The site on L-asparaginase poses a mixed chemical problem. An exposed strand offers backbone hydrogen bonds, while the helices and loops around it scatter small hydrophobic patches among amides and charges of both signs. A binder has to cover the nonpolar surface without stranding the polar groups beside it.

Target sequence: MKIKILITGGTIDKVYNDLTGELVFKNTHIVDMLNRARSMTDSISEVLFLKDSLAITKEDRQLILSKCLEANENKIVITHGTDTMVETAQLLGRKVKNKTVILFGAMIPYSVNHSDALFNLGFALSSVQTLSKGVYIAMNGRIFEFDKVIKNKIIGVFE

Starting minibinder, 64 residues: DSRREGGLIVLTIILRDDGGSFELTYFFKTEAQAREMVAILREEGKFDQADQLQAAFAEFKKAS

Folding the sequences together gives this model.
Amino acid sequence: MKIKILITGGTIDKVYNDLTGELVFKNTHIVDMLNRARSMTDSISEVLFLKDSLAITKEDRQLILSKCLEANENKIVITHGTDTMVETAQLLGRKVKNKTVILFGAMIPYSVNHSDALFNLGFALSSVQTLSKGVYIAMNGRIFEFDKVIKNKIIGVFE
Amino acid sequence: DSRREGGLIVLTIILRDDGGSFELTYFFKTEAQAREMVAILREEGKFDQADQLQAAFAEFKKAS
């Protein structure tokens, strides 16, 4: 069973810029995370872009969709920023049928102490191998179907 | 490994360790983005990855 990991950015991949104190993108950490966790999953990774989810355009979401539809893999995990993750999940849920697709991210950058990133990656990899066909958000130990989820932006959780 | 896909520069590298290998593919809109990623990999001390990406980029440029 091969898993395709589509990487689109979000907090999971940010690092602090020492000069400005801002969170910025350089490279993805997903492969480093797989290695640190000693992952035995059979996966390939594609870096589509590294953006905050608020900066993701309609064209960017269409690229994600086309990669899901074109993939030979039936198990797809997508890293995504949390603010508009539901919007992407809804698009994919309407259009992608015969695959298991998991969107996930992190509330705290992998590069920062006490990050939820590694836990969420492991959770997403387990979920994609065990859930039936469909599109899901997998965050912080909870599974949400694409059309039964919102992000509560006041308290920063999915519900 | 290199190809062009719908206006994107698509470069693939293979990462190997004791547990096996991982395929990592980058999609870049511009050559400048590809060059910057090579530089980032070198800053991170990931010299084998940087060398592979640079080689894939060089093959892309030869075909262009």
């Amino acid at each position: 069973m091969k898993i395709k990991i589509l990487i689109t950015g979000g907090t999971i991949d940010k690092v602090y810029n020492d000069l400005t104190g801002e969170l910025v993108f350089k490279n993805t950490h997903i492969v480093d995370m797989l290695n640190r966790a000693r992952s035995m999953t059979d996966s390939i990774s594609e870096v589509l872009f590294l953006k905050d989810s608020l900066a993701i355009t309609k064209e960017d979401r269409q690229l994600i969709l086309s990669k899901c539809l074109e993939a030979n893999e039936n198990k797809i995990v997508i890293t995504h920023g949390t603010d508009t993750m539901v919007e992407t999940a809804q698009l994919l849920g309407r259009k992608v049928k015969n695959k298991t697709v998991i969107l996930f991210g992190a509330m705290i950058p992998y590069s920062v102490n006490h990050s939820d990133a590694l836990f969420n990656l492991g959770f997403a990899l387990s979920s994609v191998q065990t859930l039936s066909k469909g599109v899901y958000i997998a965050m912080n130990g909870r599974i949400f179907e694409f059309d039964k989820v919102i992000k509560n932006k006041i308290i920063g959780v999915f519900e | 490994d290199s190809r062009r896909e719908g206006g994107l520069i698509v470069l693939t590298i293979i990462l190997r360790d004791d547990g096996g290998s991982f395929e990592l593919t980058y999609f870049f809109k511009t050559e400048a983005q590809a060059r910057e990623m090579v530089a980032i990999l070198r800053e991170e001390g990931k010299f084998d990855q940087a060398d592979q990406l640079q080689a894939a980029f060089a093959e892309f440029k030869k075909a262009s």

Every structure and binding verdict here comes from computation, not experiment.

In the starting model, the binder's third strand pairs with the backbone of target S45 and V47. Its first helix lies against target K26 and N27, and salt bridges reach target K26, D32 and K67. Each design is made from, and compared with, the best one so far, called the template.

Design 1 changes L to V at position 24 and K to R at position 46. Binder L24, on the third strand, rests against target V31 and S45, and loop residue K46 forms a salt bridge with target D32. This variant is predicted to be a far weaker binder than the template. It has no reliable placement on the target, so new contacts cannot be read. Valine may be too short to reach V31, but the two substitutions cannot be judged separately.

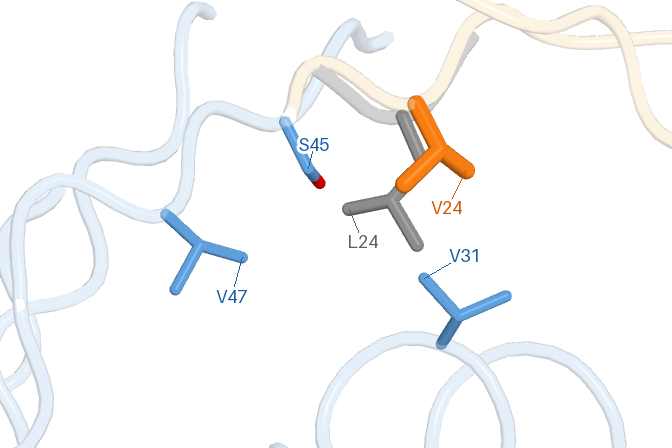
L to V at position 24, overlaid on the template's pose, with the old side chain gray, the new one orange and target V31, S45 and V47 blue. In every panel, a dashed line is a polar contact in that particular model; the text follows the consensus of the predictions, so the two can differ.

Design 2 changes Y to F at position 26 and K to E at position 46. Binder Y26 hydrogen-bonds to target N27 and touches V47, while K46 pairs with target D32. Carrying both, the binder is severely impaired in predicted binding. The model finds no convincing complex. Phenylalanine lacks the hydroxyl, and glutamate would face D32 with a like charge; either or both could be responsible.

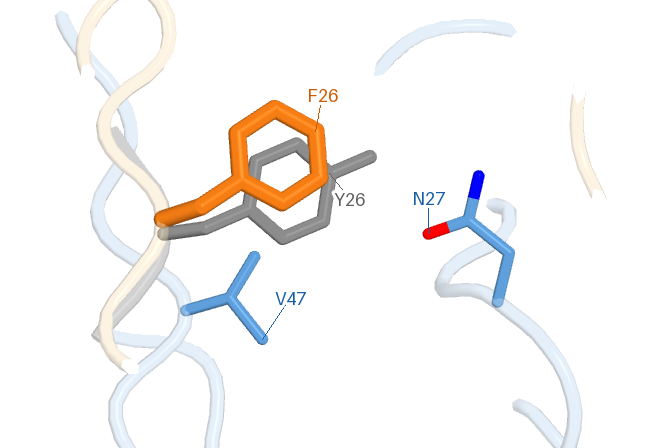
Y to F at position 26, overlaid on the template's pose beside target N27 and V47.

Design 3 changes E to N at position 23. Binder E23 lies against target I44 and shares a backbone hydrogen bond with S45. The substitution seems to hurt modelled binding badly, leaving no dependable pose. Asparagine is shorter and generally less suited to strands, so it may both cover I44 less well and loosen the backbone pairing.

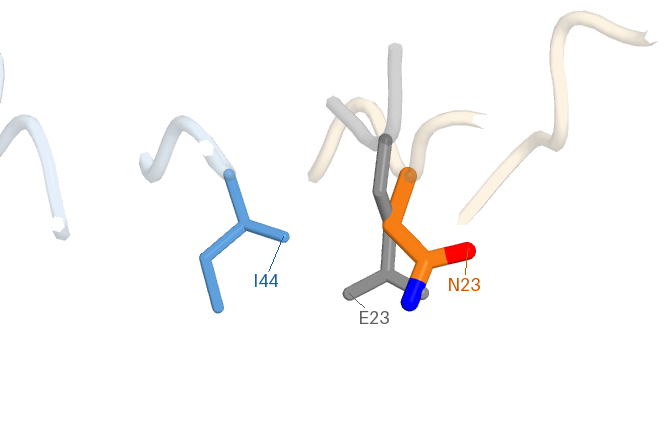
E to N at position 23, overlaid on the template's pose beside target I44.

Design 4 changes E to P at position 5. On the binder's first strand, E5 forms a salt bridge with target K67 and sits near the like charge of E70. The proline variant is predicted to bind far more weakly than the template. Its placement is unresolved. Proline removes the charge and a backbone hydrogen-bond donor, so it may distort the binder's sheet as well as costing the bridge.

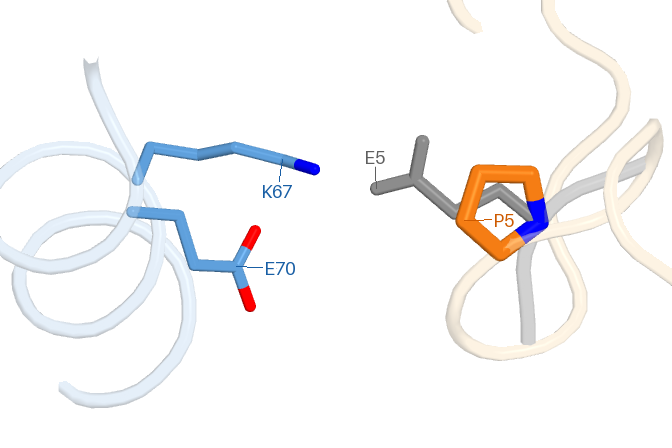
E to P at position 5, overlaid on the template's pose near target K67 and E70.

Design 5 changes T to I at position 25 and K to Y at position 46. Binder T25 pairs through its backbone with target S45 and V47 and touches E46; K46 is the partner of target D32. With these substitutions, computed binding is greatly impaired. No trustworthy pose emerges. Tyrosine cannot keep the salt bridge, and isoleucine brings a nonpolar group beside an acid, but this design does not separate the effects.

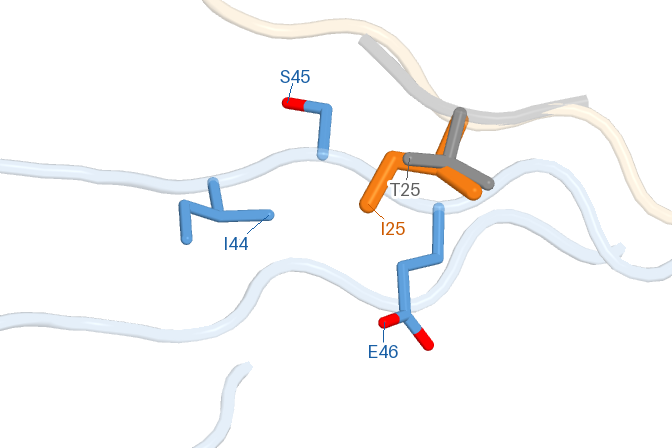
T to I at position 25, with target I44, S45 and E46.

Design 6 changes T to I at position 25 alone, in the paired strand next to target E46. It seems to hurt predicted binding severely, again without a settled pose. This substitution is therefore enough for a large loss, and the effect of tyrosine at 46 remains unknown. Both threonine and isoleucine suit strands, so the likelier cause is extra bulk or the missing hydroxyl beside E46.

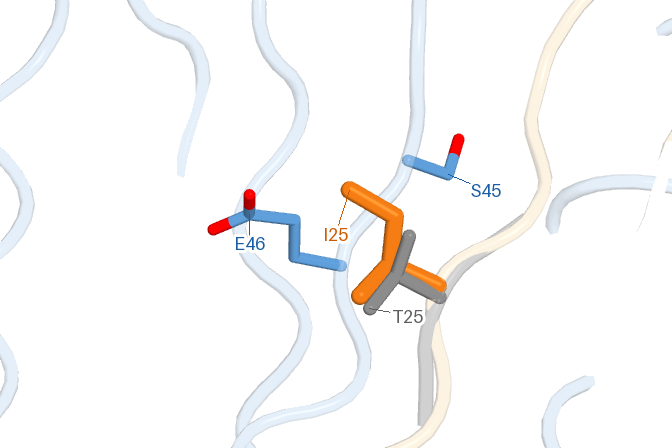
T to I at position 25, overlaid on the template's pose beside target S45 and E46.

Design 7 changes F to Y at position 27. Binder F27 sits against target E46, L48 and K67, with a backbone hydrogen bond to V47. The tyrosine variant is predicted to be a stronger binder and becomes the template. Y27 keeps those contacts and adds a hydrogen bond to target E46. The gain probably comes from giving that carboxylate a partner while preserving the ring's fit.

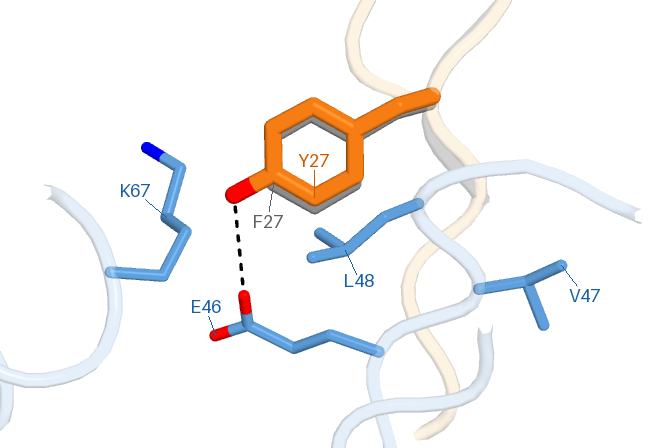
F to Y at position 27, with target E46, V47, L48 and K67.

Design 8 changes G to R at position 20, early in the binder's third strand, where glycine has no lasting target contact. Carrying arginine, the binder is improved in modelled binding, and the substitution is kept. R20 only grazes target S39, while the contact between binder F22 and target N35, seen in the starting model, reappears. Replacing a flexible glycine may steady the strand, since the new side chain's own contact explains little.

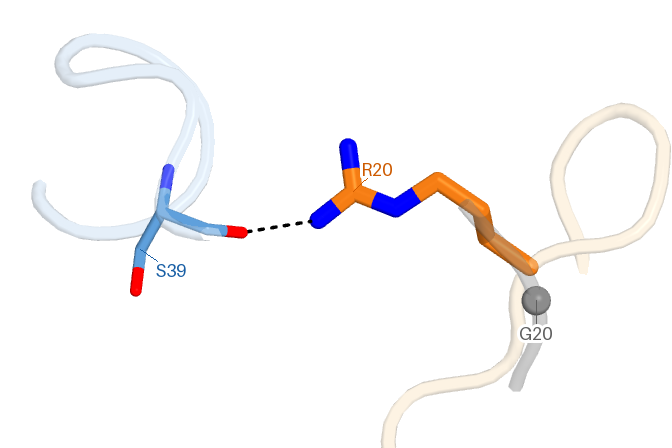
G to R at position 20, with target S39.

Design 9 changes K to A at position 62, in the binder's second helix and out of contact with the target. This seems not to matter for predicted binding, and the template stays. Alanine makes no contact either, as expected for a position outside the interface.

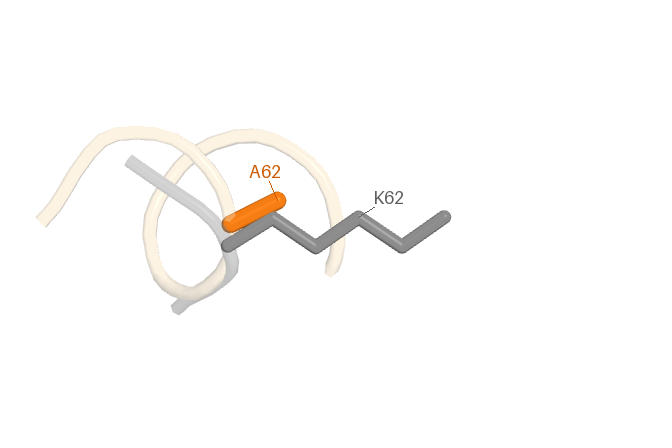
K to A at position 62, with no target residue near enough to draw.

Design 10 changes L to A at position 15 and D to V at position 17, both on the binder's second strand. In the template, L15 only brushes target V31, and D17 has no consistent partner. The double variant is predicted to bind more strongly and becomes the template. A15 still brushes V31, V17 settles against target N35, binder D18 gains a hydrogen bond to N35, and binder R20 now leans on target R38. Valine suits a strand and removes a negative charge near target D32, which may explain the gain, though neither substitution is tested alone.

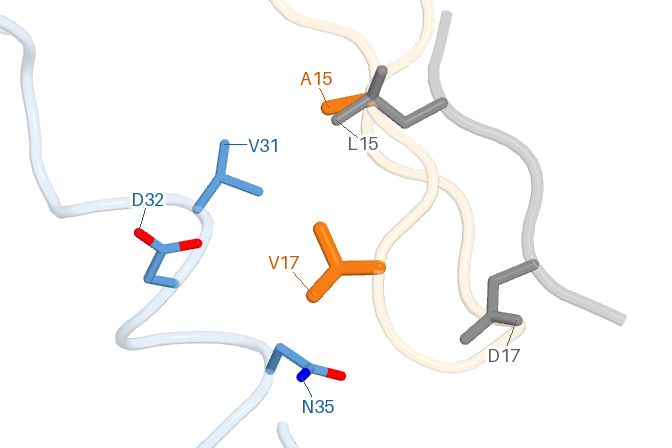
D to V at position 17 and L to A at position 15, with the earlier binder overlaid on the new pose beside target V31, D32 and N35.

Design 11 changes L to R at position 8 and K to A at position 62. Binder L8, on the second strand, touches target L63, while K62 has no target partner. Carrying both, the binder is essentially unchanged in computed binding, so neither is kept. R8 still meets L63, and binder K29 is no longer close to the like charge of target K51. Arginine's aliphatic stem can probably stand in for leucine.

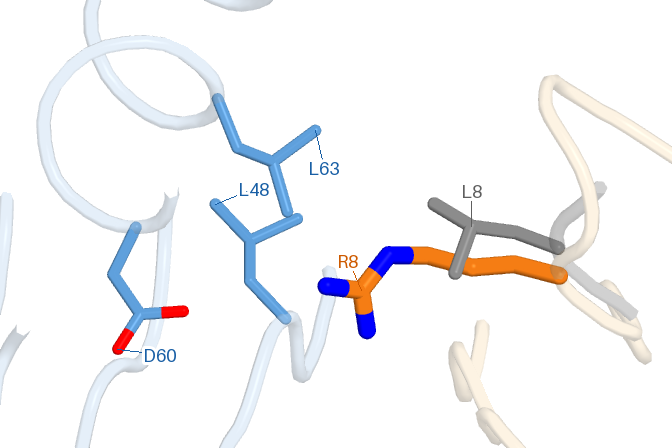
L to R at position 8, with target L48, D60 and L63.

Design 12 changes V to Q at position 17, where valine rests on target N35. The substitution seems to make little difference to predicted binding, and valine stays. Q17 keeps the contact and hydrogen-bonds to target D32 and N35. These bonds may only repay the cost of desolvating and ordering a flexible side chain.

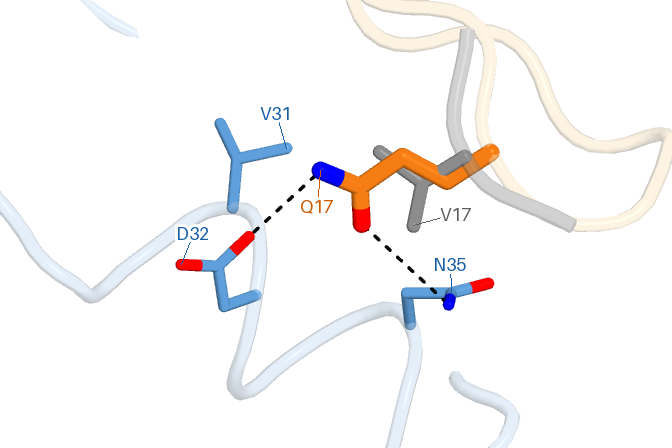
V to Q at position 17, with target V31, D32 and N35.

Design 13 changes A to V at position 34 and I to T at position 40, both in the binder's first helix. A34 is clear of the target, and I40 touches target K26. This variant is predicted to bind about as well as the template and is not carried forward. V34 stays clear and T40 still reaches K26, suggesting an undemanding contact. Binder R20 also loses its charge proximity to target R38 and hydrogen-bonds to the backbone of target S39, without a net gain.

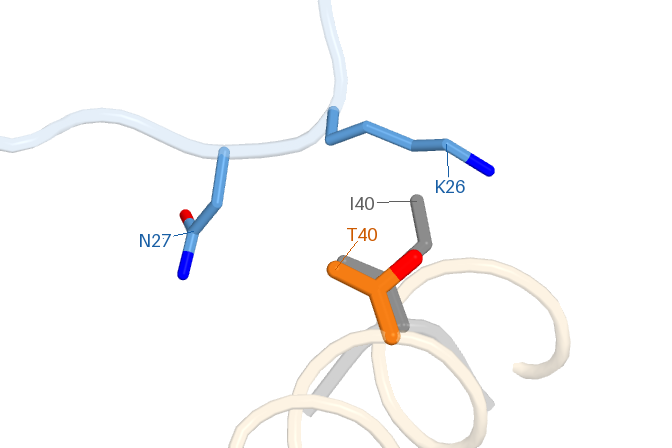
I to T at position 40, with target K26 and N27.

Design 14 changes K to R at position 29. This binder loop residue forms a salt bridge with target D60 and lies near target K51. With arginine, modelled binding is about the same, so lysine stays. R29 keeps the bridge and avoids K51, which suggests that either base serves and the nearby like charge costs little.

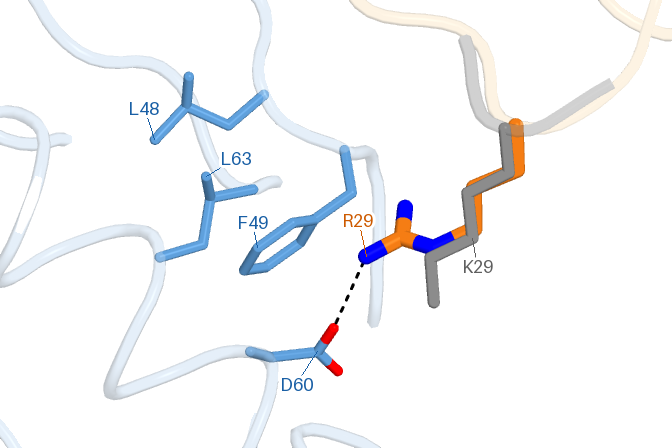
K to R at position 29, with target L48, F49, D60 and L63.

Design 15 changes M to W at position 37, where the binder's first helix meets target N27. The substitution seems to hurt predicted binding and is dropped. W37 touches target K26 and L50 as well as N27, binder R20 shifts as in design 13, and binder R3 is no longer near target K67. These contacts do not explain the loss; the rigid indole may fit less comfortably than flexible methionine.

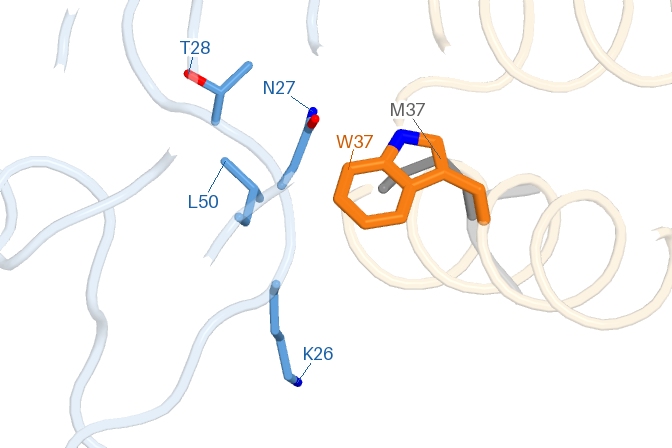
M to W at position 37, with target K26, N27, T28 and L50.

Design 16 changes E to Y at position 23, where glutamate covers target I44 and pairs with the S45 backbone. The tyrosine variant is predicted to be little different from the template, which stands. Y23 keeps both contacts, and binder R20 again bonds to the backbone of target S39. Set beside the asparagine result, this suggests that reach and strand compatibility matter more here than charge.

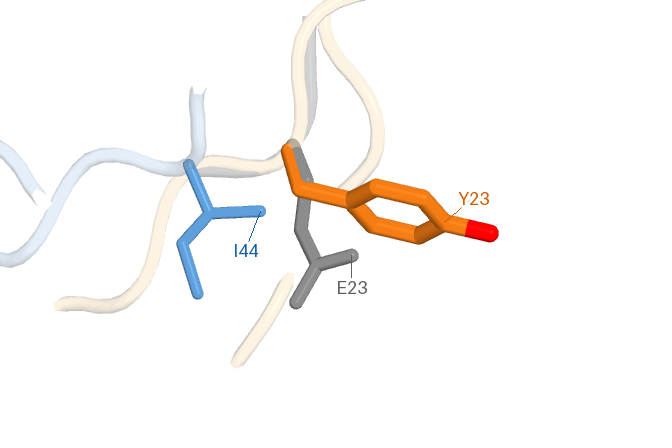
E to Y at position 23, with target I44.

The best overall is design 10: DSRREGGLIVLTIIARVDGRSFELTYYFKTEAQAREMVAILREEGKFDQADQLQAAFAEFKKAS

It carries L to A at position 15, D to V at position 17, G to R at position 20 and F to Y at position 27. Its interface is modelled with confidence, and its predicted binding is far better than that of the start.

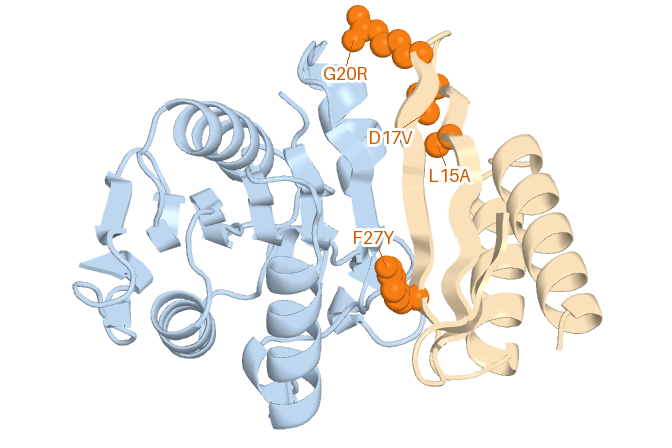
The whole final complex, with the target pale blue, the binder pale orange and side chains that differ from the start as orange spheres.

The predictions favor a binder built around an intact third strand, with positions 23, 25 and 27 pairing to the backbone of target S45 and V47. They prefer glutamate or tyrosine at 23 over target I44, threonine at 25, and tyrosine at 27 to bond with target E46. Binder F22 and L24 cover target V31, and Y26 bonds to target N27, though none is varied alone. Near target N35 and R38, the favored designs have an uncharged residue at 17 and arginine in place of glycine at 20. Around the edge, binder E5, K29, E43 and K46 complement target K67, D60, K26 and D32, while positions 8, 29, 34, 40 and 62 tolerate the substitutions tried.

The predictions disfavor proline at 5, asparagine at 23, isoleucine at 25 and tryptophan at 37, as well as the paired substitutions that alter K46 along with L24 or Y26. Extra contacts alone do not ensure a predicted gain: the models favor side chains that preserve the strand pairing and suit the polar groups beside it.